An arginine juts from a helix on this target, a YfiR family protein from a Calditrichota bacterium, offering a binder both a positive charge and a long flank to lean on. The rest of the site includes a leucine-rich helix and a loop dotted with prolines. Our binder is a 64-residue minibinder with three helices. Every structure and binding effect here is computed; none has been measured.

The target: MELTKLQKFLTVLLLLSTILYPQEMPVPVDIQYSLFQKILTYDRNLKSRGTEKLVVGIIYQEKFRMSLVAKDNFMAAFNASATKTIEGIAIECIAINIGDSKDITEKIADADVNILYVAPLRVPPLKEIADFCTEKQILTLSGVPDYIKSGLSVGIGQKGNKPEILINLKSAKAEGSNFSSNLLKLATVL

The starting binder: SEEEELISRFLARFSRKDRREFRALYREFDRLVADGDEEGAREAFQDLQDQIPLMRRNARWAAQ

The predicted pose of the binder on its target:
């Protein structure tokens, strides 16, 4: 089926009207990654989360483009990083496609992760993720500010033209983090 | 064409990488419409819509 000239023009106009969509994840993932590397050095309990390495799981939905691109950019930032350690501990990043799965916690458990980065998700099961990560002592990260407000632990928002560190202190403590006062002074504590 | 000129003017402010990605998504959308794959075309259109906020964010941060 071929579109008429008018139909194609109207389709492009409709497409471009999406410029009015709000920014769900306001900070690019490469900036988030650099900030998370620094933030993690402020957690006194970081080393206790793993033994020989820290495994970062990236949960995403492959059919949701914002989620897929966030996962790809996180992996690219990890791969491009000159060092693959935080305070001498090796870091490994693995991607976990949750798709439309109902058994999200089973997929997280099977990956045996110490830290979970939550990409933008459609219909995000945030309470289920937060409860599971509290139970398993998994640190949660996200670039979606609303997820931190809703029970994940450490995030990156935007304040004016600059990134903003967001910490849900109750959630972080429940997950086993012990962040220094120096970090908490720089963060917006929710 | 009018739609191509509109797309080119819209894309002018974005990075070369983001322009290439948008045009690749648009070609796939065009192909699916031409093939009569209505479900695929709807999903491809959603991908195009999702790409726009990503490119706008990237451009905003690059300008700082």
């Amino acid at each position: 089926m071929e579109l008429t000239k008018l139909q194609k023009f109207l389709t492009v106009l409709l497409l471009l009207s999406t410029i009015l969509y709000p920014q769900e994840m306001p900070v690019p993932v490469d900036i988030q990654y650099s900030l998370f590397q620094k933030i993690l050095t402020y957690d006194r309990n970081l080393k206790s989360r793993g033994t020989e390495k820290l495994v970062v799981g990236i949960i995403y939905q492959e059919k949701f483009r914002m989620s897929l691109v966030a996962k790809d950019n996180f992996m690219a930032a990890f791969n491009a990083s000159a060092t693959k350690t935080i305070e001498g501990i090796a870091i490994e990043c693995i991607a976990i496609n949750i798709g439309d799965s109902k058994d999200i916690t089973e997929k997280i458990a099977d990956a045996d992760v110490n830290i979970l980065y939550v990409a933008p998700l459609r219909v995000p099961p945030l309470k289920e993720i937060a409860d599971f990560c509290t139970e398993k002592q998994i640190l949660t990260l996200s670039g979606v500010p609303d997820y931190i407000k809703s029970g994940l632990s450490v995030g990156i928002g935007q304040k004016g033209n600059k990134p903003e560190i967001l910490i849900n202190l109750k959630s972080a403590k429940a997950e086993g983090s012990n962040f220094s006062s120096n970090l908490l002074k720089l963060a917006t504590v929710l | 064409s009018e739609e191509e000129e509109l797309i080119s003017r819209f894309l002018a402010r974005f990075s070369r990488k983001d322009r290439r990605e948008f045009r690749a998504l648009y070609r796939e959308f065009d192909r699916l419409v031409a093939d009569g794959d209505e479900e695929g075309a709807r999903e491809a259109f959603q991908d195009l819509q999702d790409q726009i906020p990503l490119m706008r964010r990237n451009a905003r941060w690059a300008a700082q």

That arginine is target R65. Target residues are always labelled as such, and all others are the binder's. Each variant is compared with the parent sequence, the best design up to that point.

Y26 touches target K8 and V12, F45 rests on target T11, L14 and L15, and R60 hydrogen-bonds to target P26 and Q158. Does Y26G/F45M/R60Y retain less affinity than the parent sequence?

Result: No, predicted affinity is about the same, and the parent stays. G26 and M45 make no lasting contact, and Y60 only grazes the target, so the original contacts seem dispensable.

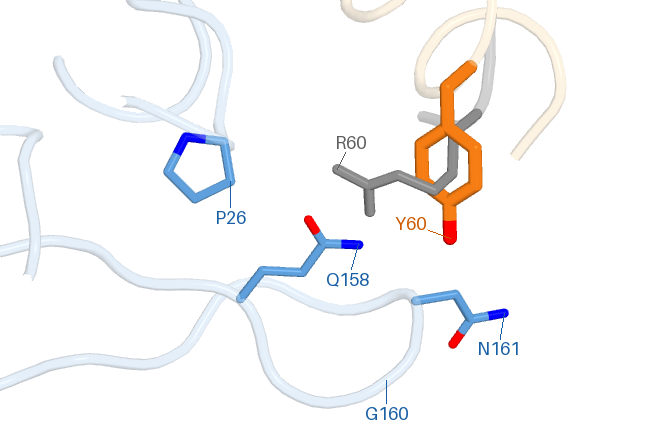
R60Y near target P26, Q158, G160 and N161, with the old side chain gray, the new one orange and target residues blue. Only one of the repeated predictions is pictured each time, with dashes for its possible hydrogen bonds; only those that persist from model to model count as bonds in the text.

D50 forms a salt bridge with target R122, P53 meets target Q23 and M66, and R57 lies along target M25 to P28. Does D50K/P53E/R57M improve binding?

Result: No, predicted binding is far worse. The salt bridge goes, M57 lacks arginine's hydrogen bond to the backbone of target M25, and E53 sits near the like-charged target E24. Any of these could contribute.

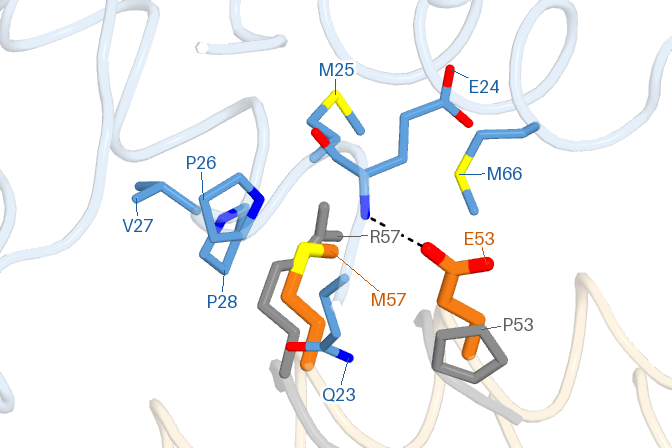
R57M and P53E beside target Q23 to P28 and M66.

E3 and D30 both pair with target K8, and E21 with target R65. Where does E3V/E21D/D30W stand relative to the parent sequence?

Result: Ahead in predicted binding, so it becomes the parent. V3 nestles against target Q7 and K8, W30 covers target Q7 and L10, and D21 hardly reaches target R65. The added packing may outweigh three lost salt bridges, which are often worth little when exposed to water.

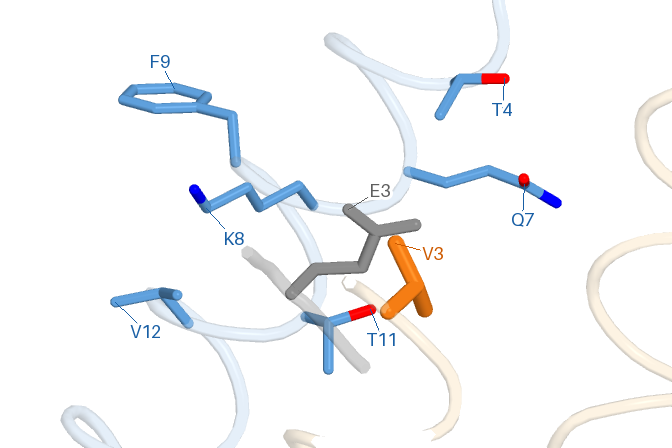
E3V among target Q7, K8, T11 and V12.

P53, in the third helix, touches target M66 and makes a backbone hydrogen bond to target Q23. Is P53K enhancing, neutral or detrimental?

Result: Enhancing, by prediction, and the swap is carried forward. K53 keeps both contacts, lies against target Y21 and forms a salt bridge with target E24. The complementary charge may help, as may removing a proline from a helix.

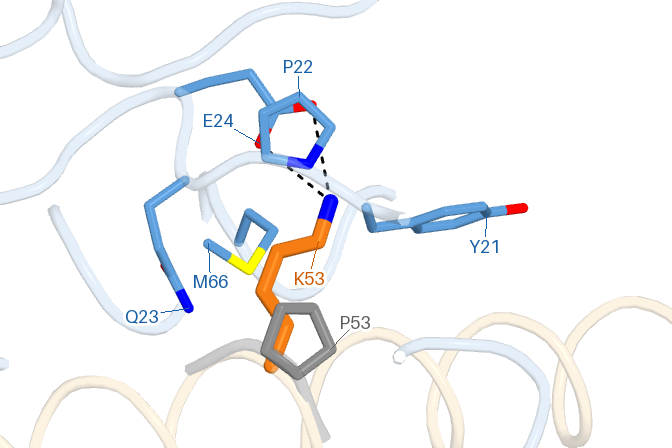
P53K with target Y21 to E24 and M66.

V3 sits against target Q7 and K8. Should we worry about V3E?

Result: No, it seems to leave modelled binding alone, and the parent is unchanged. E3 still touches target Q7 and hydrogen-bonds to target T11. Valine was probably not essential to the earlier gain.

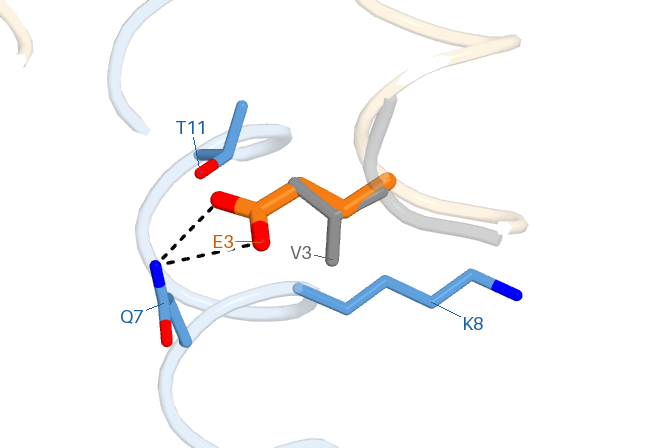
V3E beside target Q7, K8 and T11.

L54, in the third helix, is tucked against target M66 and V69. Would you expect L54Q to help the binder engage?

Result: No, it is predicted to hinder engagement severely. Q54 only brushes target R65 and V69. Glutamine is close to leucine in size but polar, which suggests that this patch needs a hydrophobic partner.

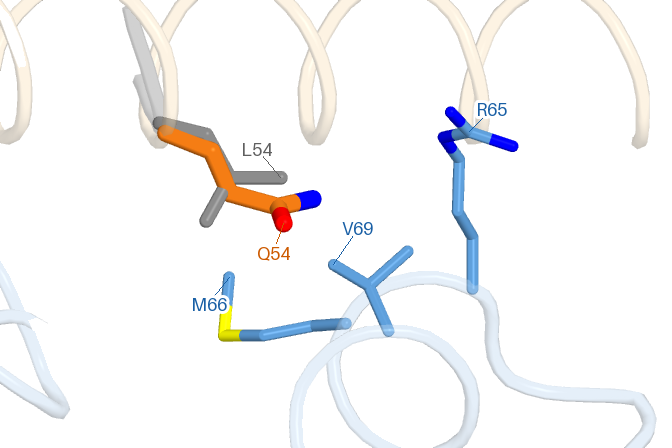
L54Q facing target R65, M66 and V69.

V3 contacts target Q7 and K8, W30 contacts target Q7 and L10, and loop residue R13 has no regular partner. Does V3E/R13P/W30D retain less affinity than the parent sequence?

Result: No, computed affinity is about equal, so the parent stays. E3 hydrogen-bonds to target T11, P13 remains off the interface, and D30 skims target Q7. Even tryptophan's packing appears replaceable in this combination.

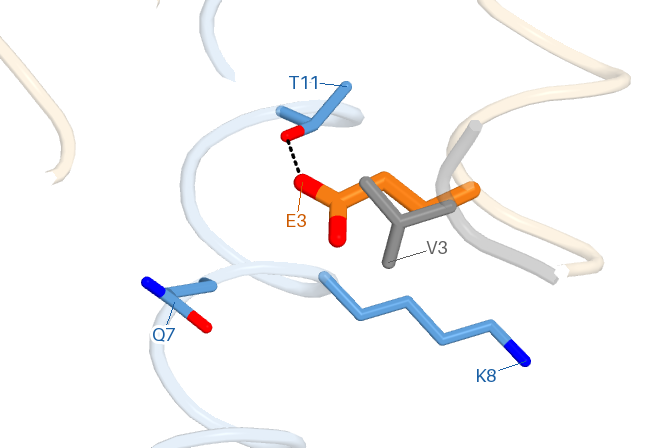
V3E with target Q7, K8 and T11.

V3 leans on target Q7 and K8, R9 has no stable target contact, and L54 meets target M66 and V69. Does V3E/R9A/L54I improve binding?

Result: Yes, predicted binding improves, making this the new parent. I54 keeps both hydrophobic contacts, E3 pairs with target K8, and E3, L6 and I7 settle onto target V12. A9 still makes no contact. A better-seated first helix or isoleucine's shape could explain the gain, but neither is isolated.

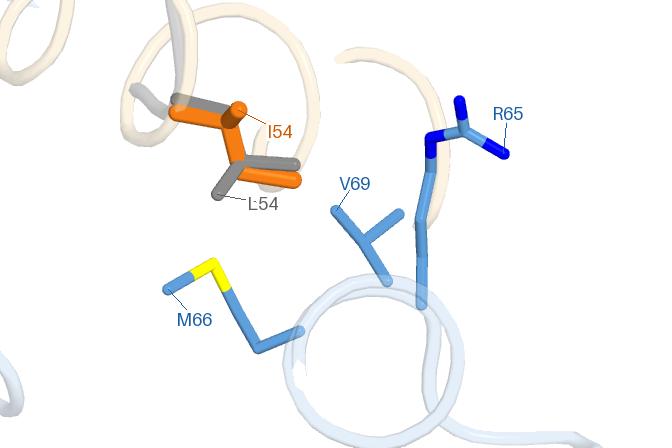
L54I against target R65, M66 and V69.

Q51 hydrogen-bonds to target R65, K53 pairs with target E24, and N58 just reaches target P28. Where does Q51H/K53P/N58D stand?

Result: Behind the parent sequence in predicted binding. H51 keeps the hydrogen bond and D58 rests on target P28, but the salt bridge disappears and the binder shifts, shedding first-helix contacts with target V12 and L16. Undoing P53K is a plausible cause, though three swaps came together.

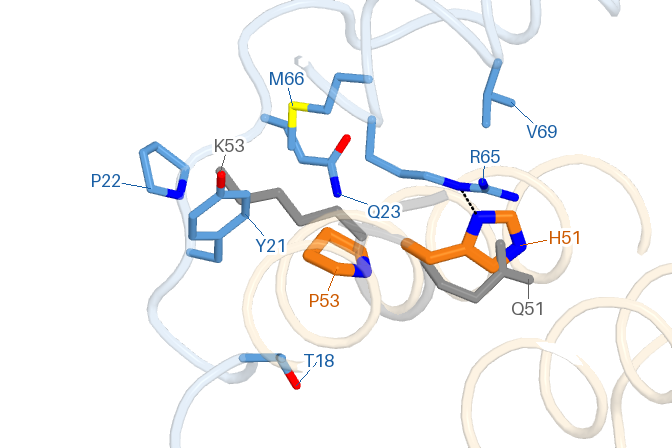
K53P and Q51H near target T18, Y21, Q23 and R65.

F45, in the third helix, spans target T11, L14 and L15. Is F45Q enhancing, neutral or detrimental?

Result: Neutral in the model, and F45 stays. Q45 touches only target L15, while W30 and A34 pick up contacts at the target's N-terminus that may compensate.

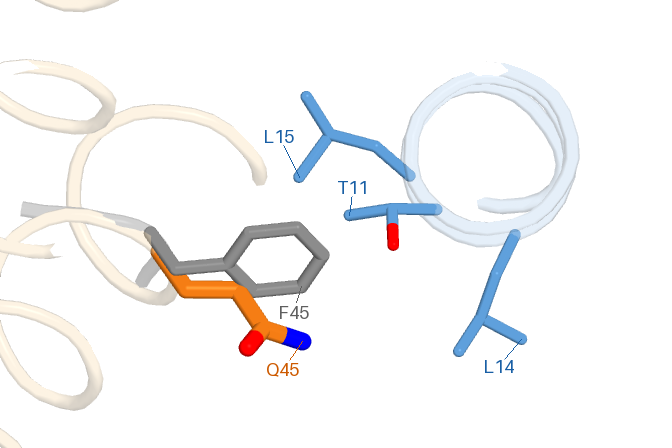
F45Q beside target T11, L14 and L15.

W30 now lies on target K8 and T11, I54 on target M66 and V69, and R56 hydrogen-bonds to the backbone of target T18, I19 and Y21. Should we worry about W30Y/I54K/R56D?

Result: Yes, binding is predicted to worsen sharply. No reliable bound structure emerges, so contacts cannot explain the loss. A charge at position 54 is a reasonable suspect, given how glutamine fared there.

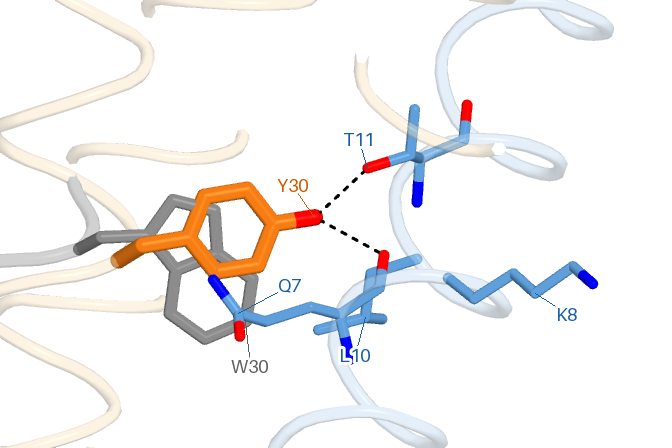
W30Y with target Q7, K8, L10 and T11.

D50 lies along target F64, R65 and M66, I54 covers target M66 and V69, and R56 holds the backbone around target I19. Would you expect D50Y/I54F/R56N to help?

Result: No, modelled engagement is much poorer. Both aromatic rings keep their predecessors' partners, but N56 loses touch with the target and the first helix gives up some packing. The bulkier side chains may keep the binder from seating well.

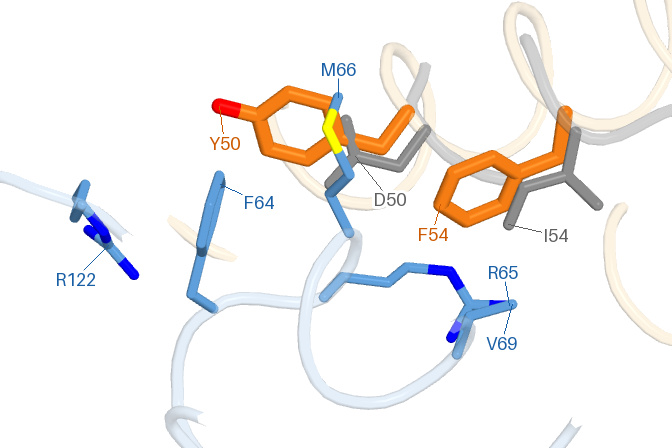
D50Y and I54F near target F64, R65, M66 and V69.

E3 pairs with target K8, N58 grazes target P28, and Q64 hydrogen-bonds to the backbone of target N161. Does E3F/N58Q/Q64K retain less affinity than the parent sequence?

Result: Yes, it is predicted to retain far less. Q58 and K64 keep the same partners. F3 touches target K8 and V12 but cannot form a salt bridge, and L6 and I7 come off target V12. A disturbed first helix may be responsible.

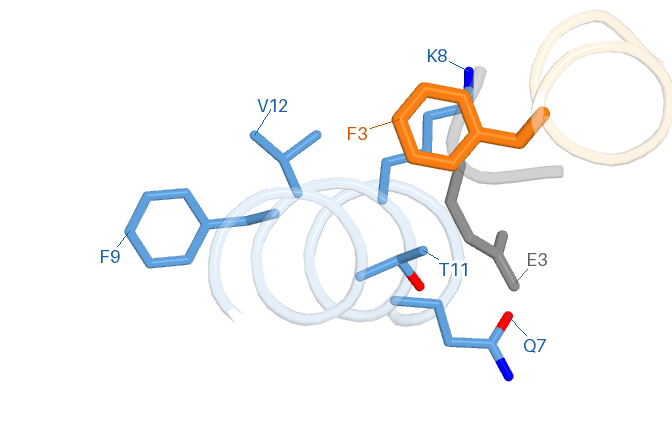
E3F among target Q7, K8, T11 and V12.

L25, in the second helix, leans on target R65. Does L25Y improve binding?

Result: No, it makes predicted binding worse. Y25 adds a hydrogen bond to target R65, but that arginine loses its salt bridge with D21 and its packing with Q51. The larger ring probably disrupts the fit around it.

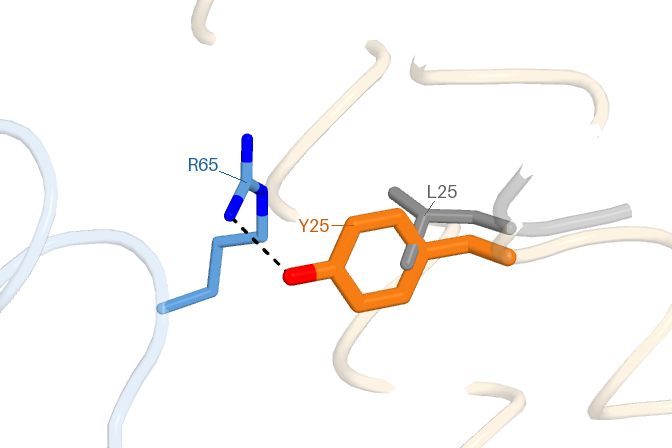
L25Y next to target R65.

R56 donates hydrogen bonds to the backbone of target T18, I19 and Y21. Where does R56I stand?

Result: Level with the parent sequence in the prediction, so R56 stays. I56 simply rests on target I19. Nonpolar contact apparently serves about as well here as that elaborate network.

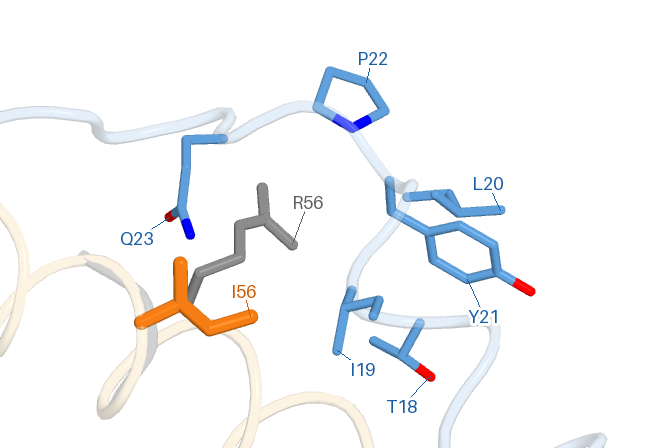
R56I along target T18 to Q23.

F29 touches target T11, K53 pairs with target E24, and R60 now hydrogen-bonds to target G160 and N161. Is F29R/K53T/R60K enhancing, neutral or detrimental?

Result: Neutral for computed affinity, and the parent stands. R29 and K60 make only glancing contact, while T53 keeps the backbone bond to target Q23 and touches target M66. Perhaps P53K owed more to losing proline than to gaining a salt bridge.

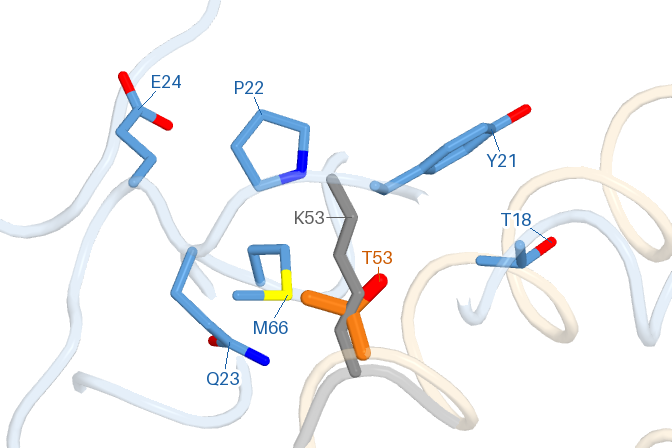
K53T near target Y21, Q23, E24 and M66.

I7 sits on target V12, D50 on target F64 to M66, and R57 along target M25 to P28. Should we worry about I7F/D50Q/R57K?

Result: Yes, predicted binding falls steeply. Yet F7 adds target L15, Q50 keeps its neighbours, and K57 preserves the backbone hydrogen bond. D21 loses its salt bridge, but that also happens in neutral variants, so the contacts do not explain this drop.

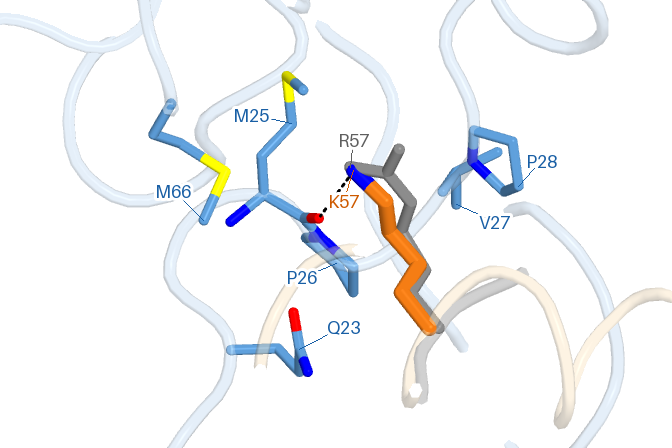
R57K beside target M25 to P28.

L48 touches target L15, Q49 target T18, and D50 target F64 to M66. Would you expect L48Y/Q49K/D50N to help?

Result: No, it is expected to hinder engagement greatly. Y48 moves to target L14, K49 moves to target Y21, and N50 keeps only target M66. L6, F10 and F45 also lose hydrophobic contacts, suggesting a poorer fit along the target's leucine-rich helix.

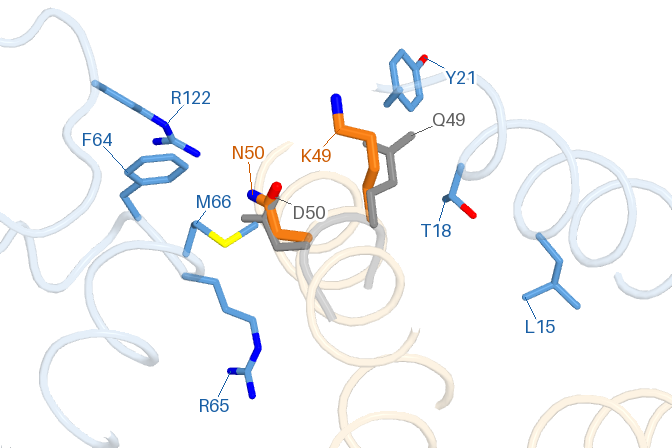
D50N and Q49K near target T18, Y21, F64, R65 and M66.

The best design overall carries R9A/E21D/D30W/P53K/L54I, with position 3 back at its original glutamate. It is predicted to bind far better than the start, and its interface is modelled with confidence.

Its sequence: SEEEELISAFLARFSRKDRRDFRALYREFWRLVADGDEEGAREAFQDLQDQIKIMRRNARWAAQ

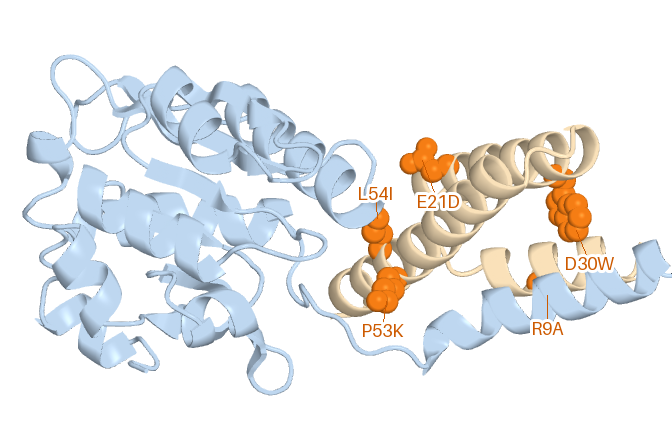
The final complex, with the target pale blue, the binder pale orange and side chains that differ from the start as orange spheres.

So what does this target want? Most clearly, the predictions favor an aliphatic side chain, isoleucine or leucine, at position 54 against target M66 and V69. They prefer lysine to proline at 53, although threonine seems tolerated, and leucine to tyrosine at 25, beside target R65. They also appear to favor keeping L6, I7 and F10 seated on target V12, L16 and I19.

D50 and R57 look worth keeping: every variant replacing either is predicted to bind far worse, though neither is swapped alone. W61 packs broadly around target P28 and P163, but its importance is untested. Positions 45 and 56 are more forgiving than their contacts suggest. The predictions argue against polar residues at 54 and extra bulk around target R65 and, more tentatively, against a negative charge beside target E24.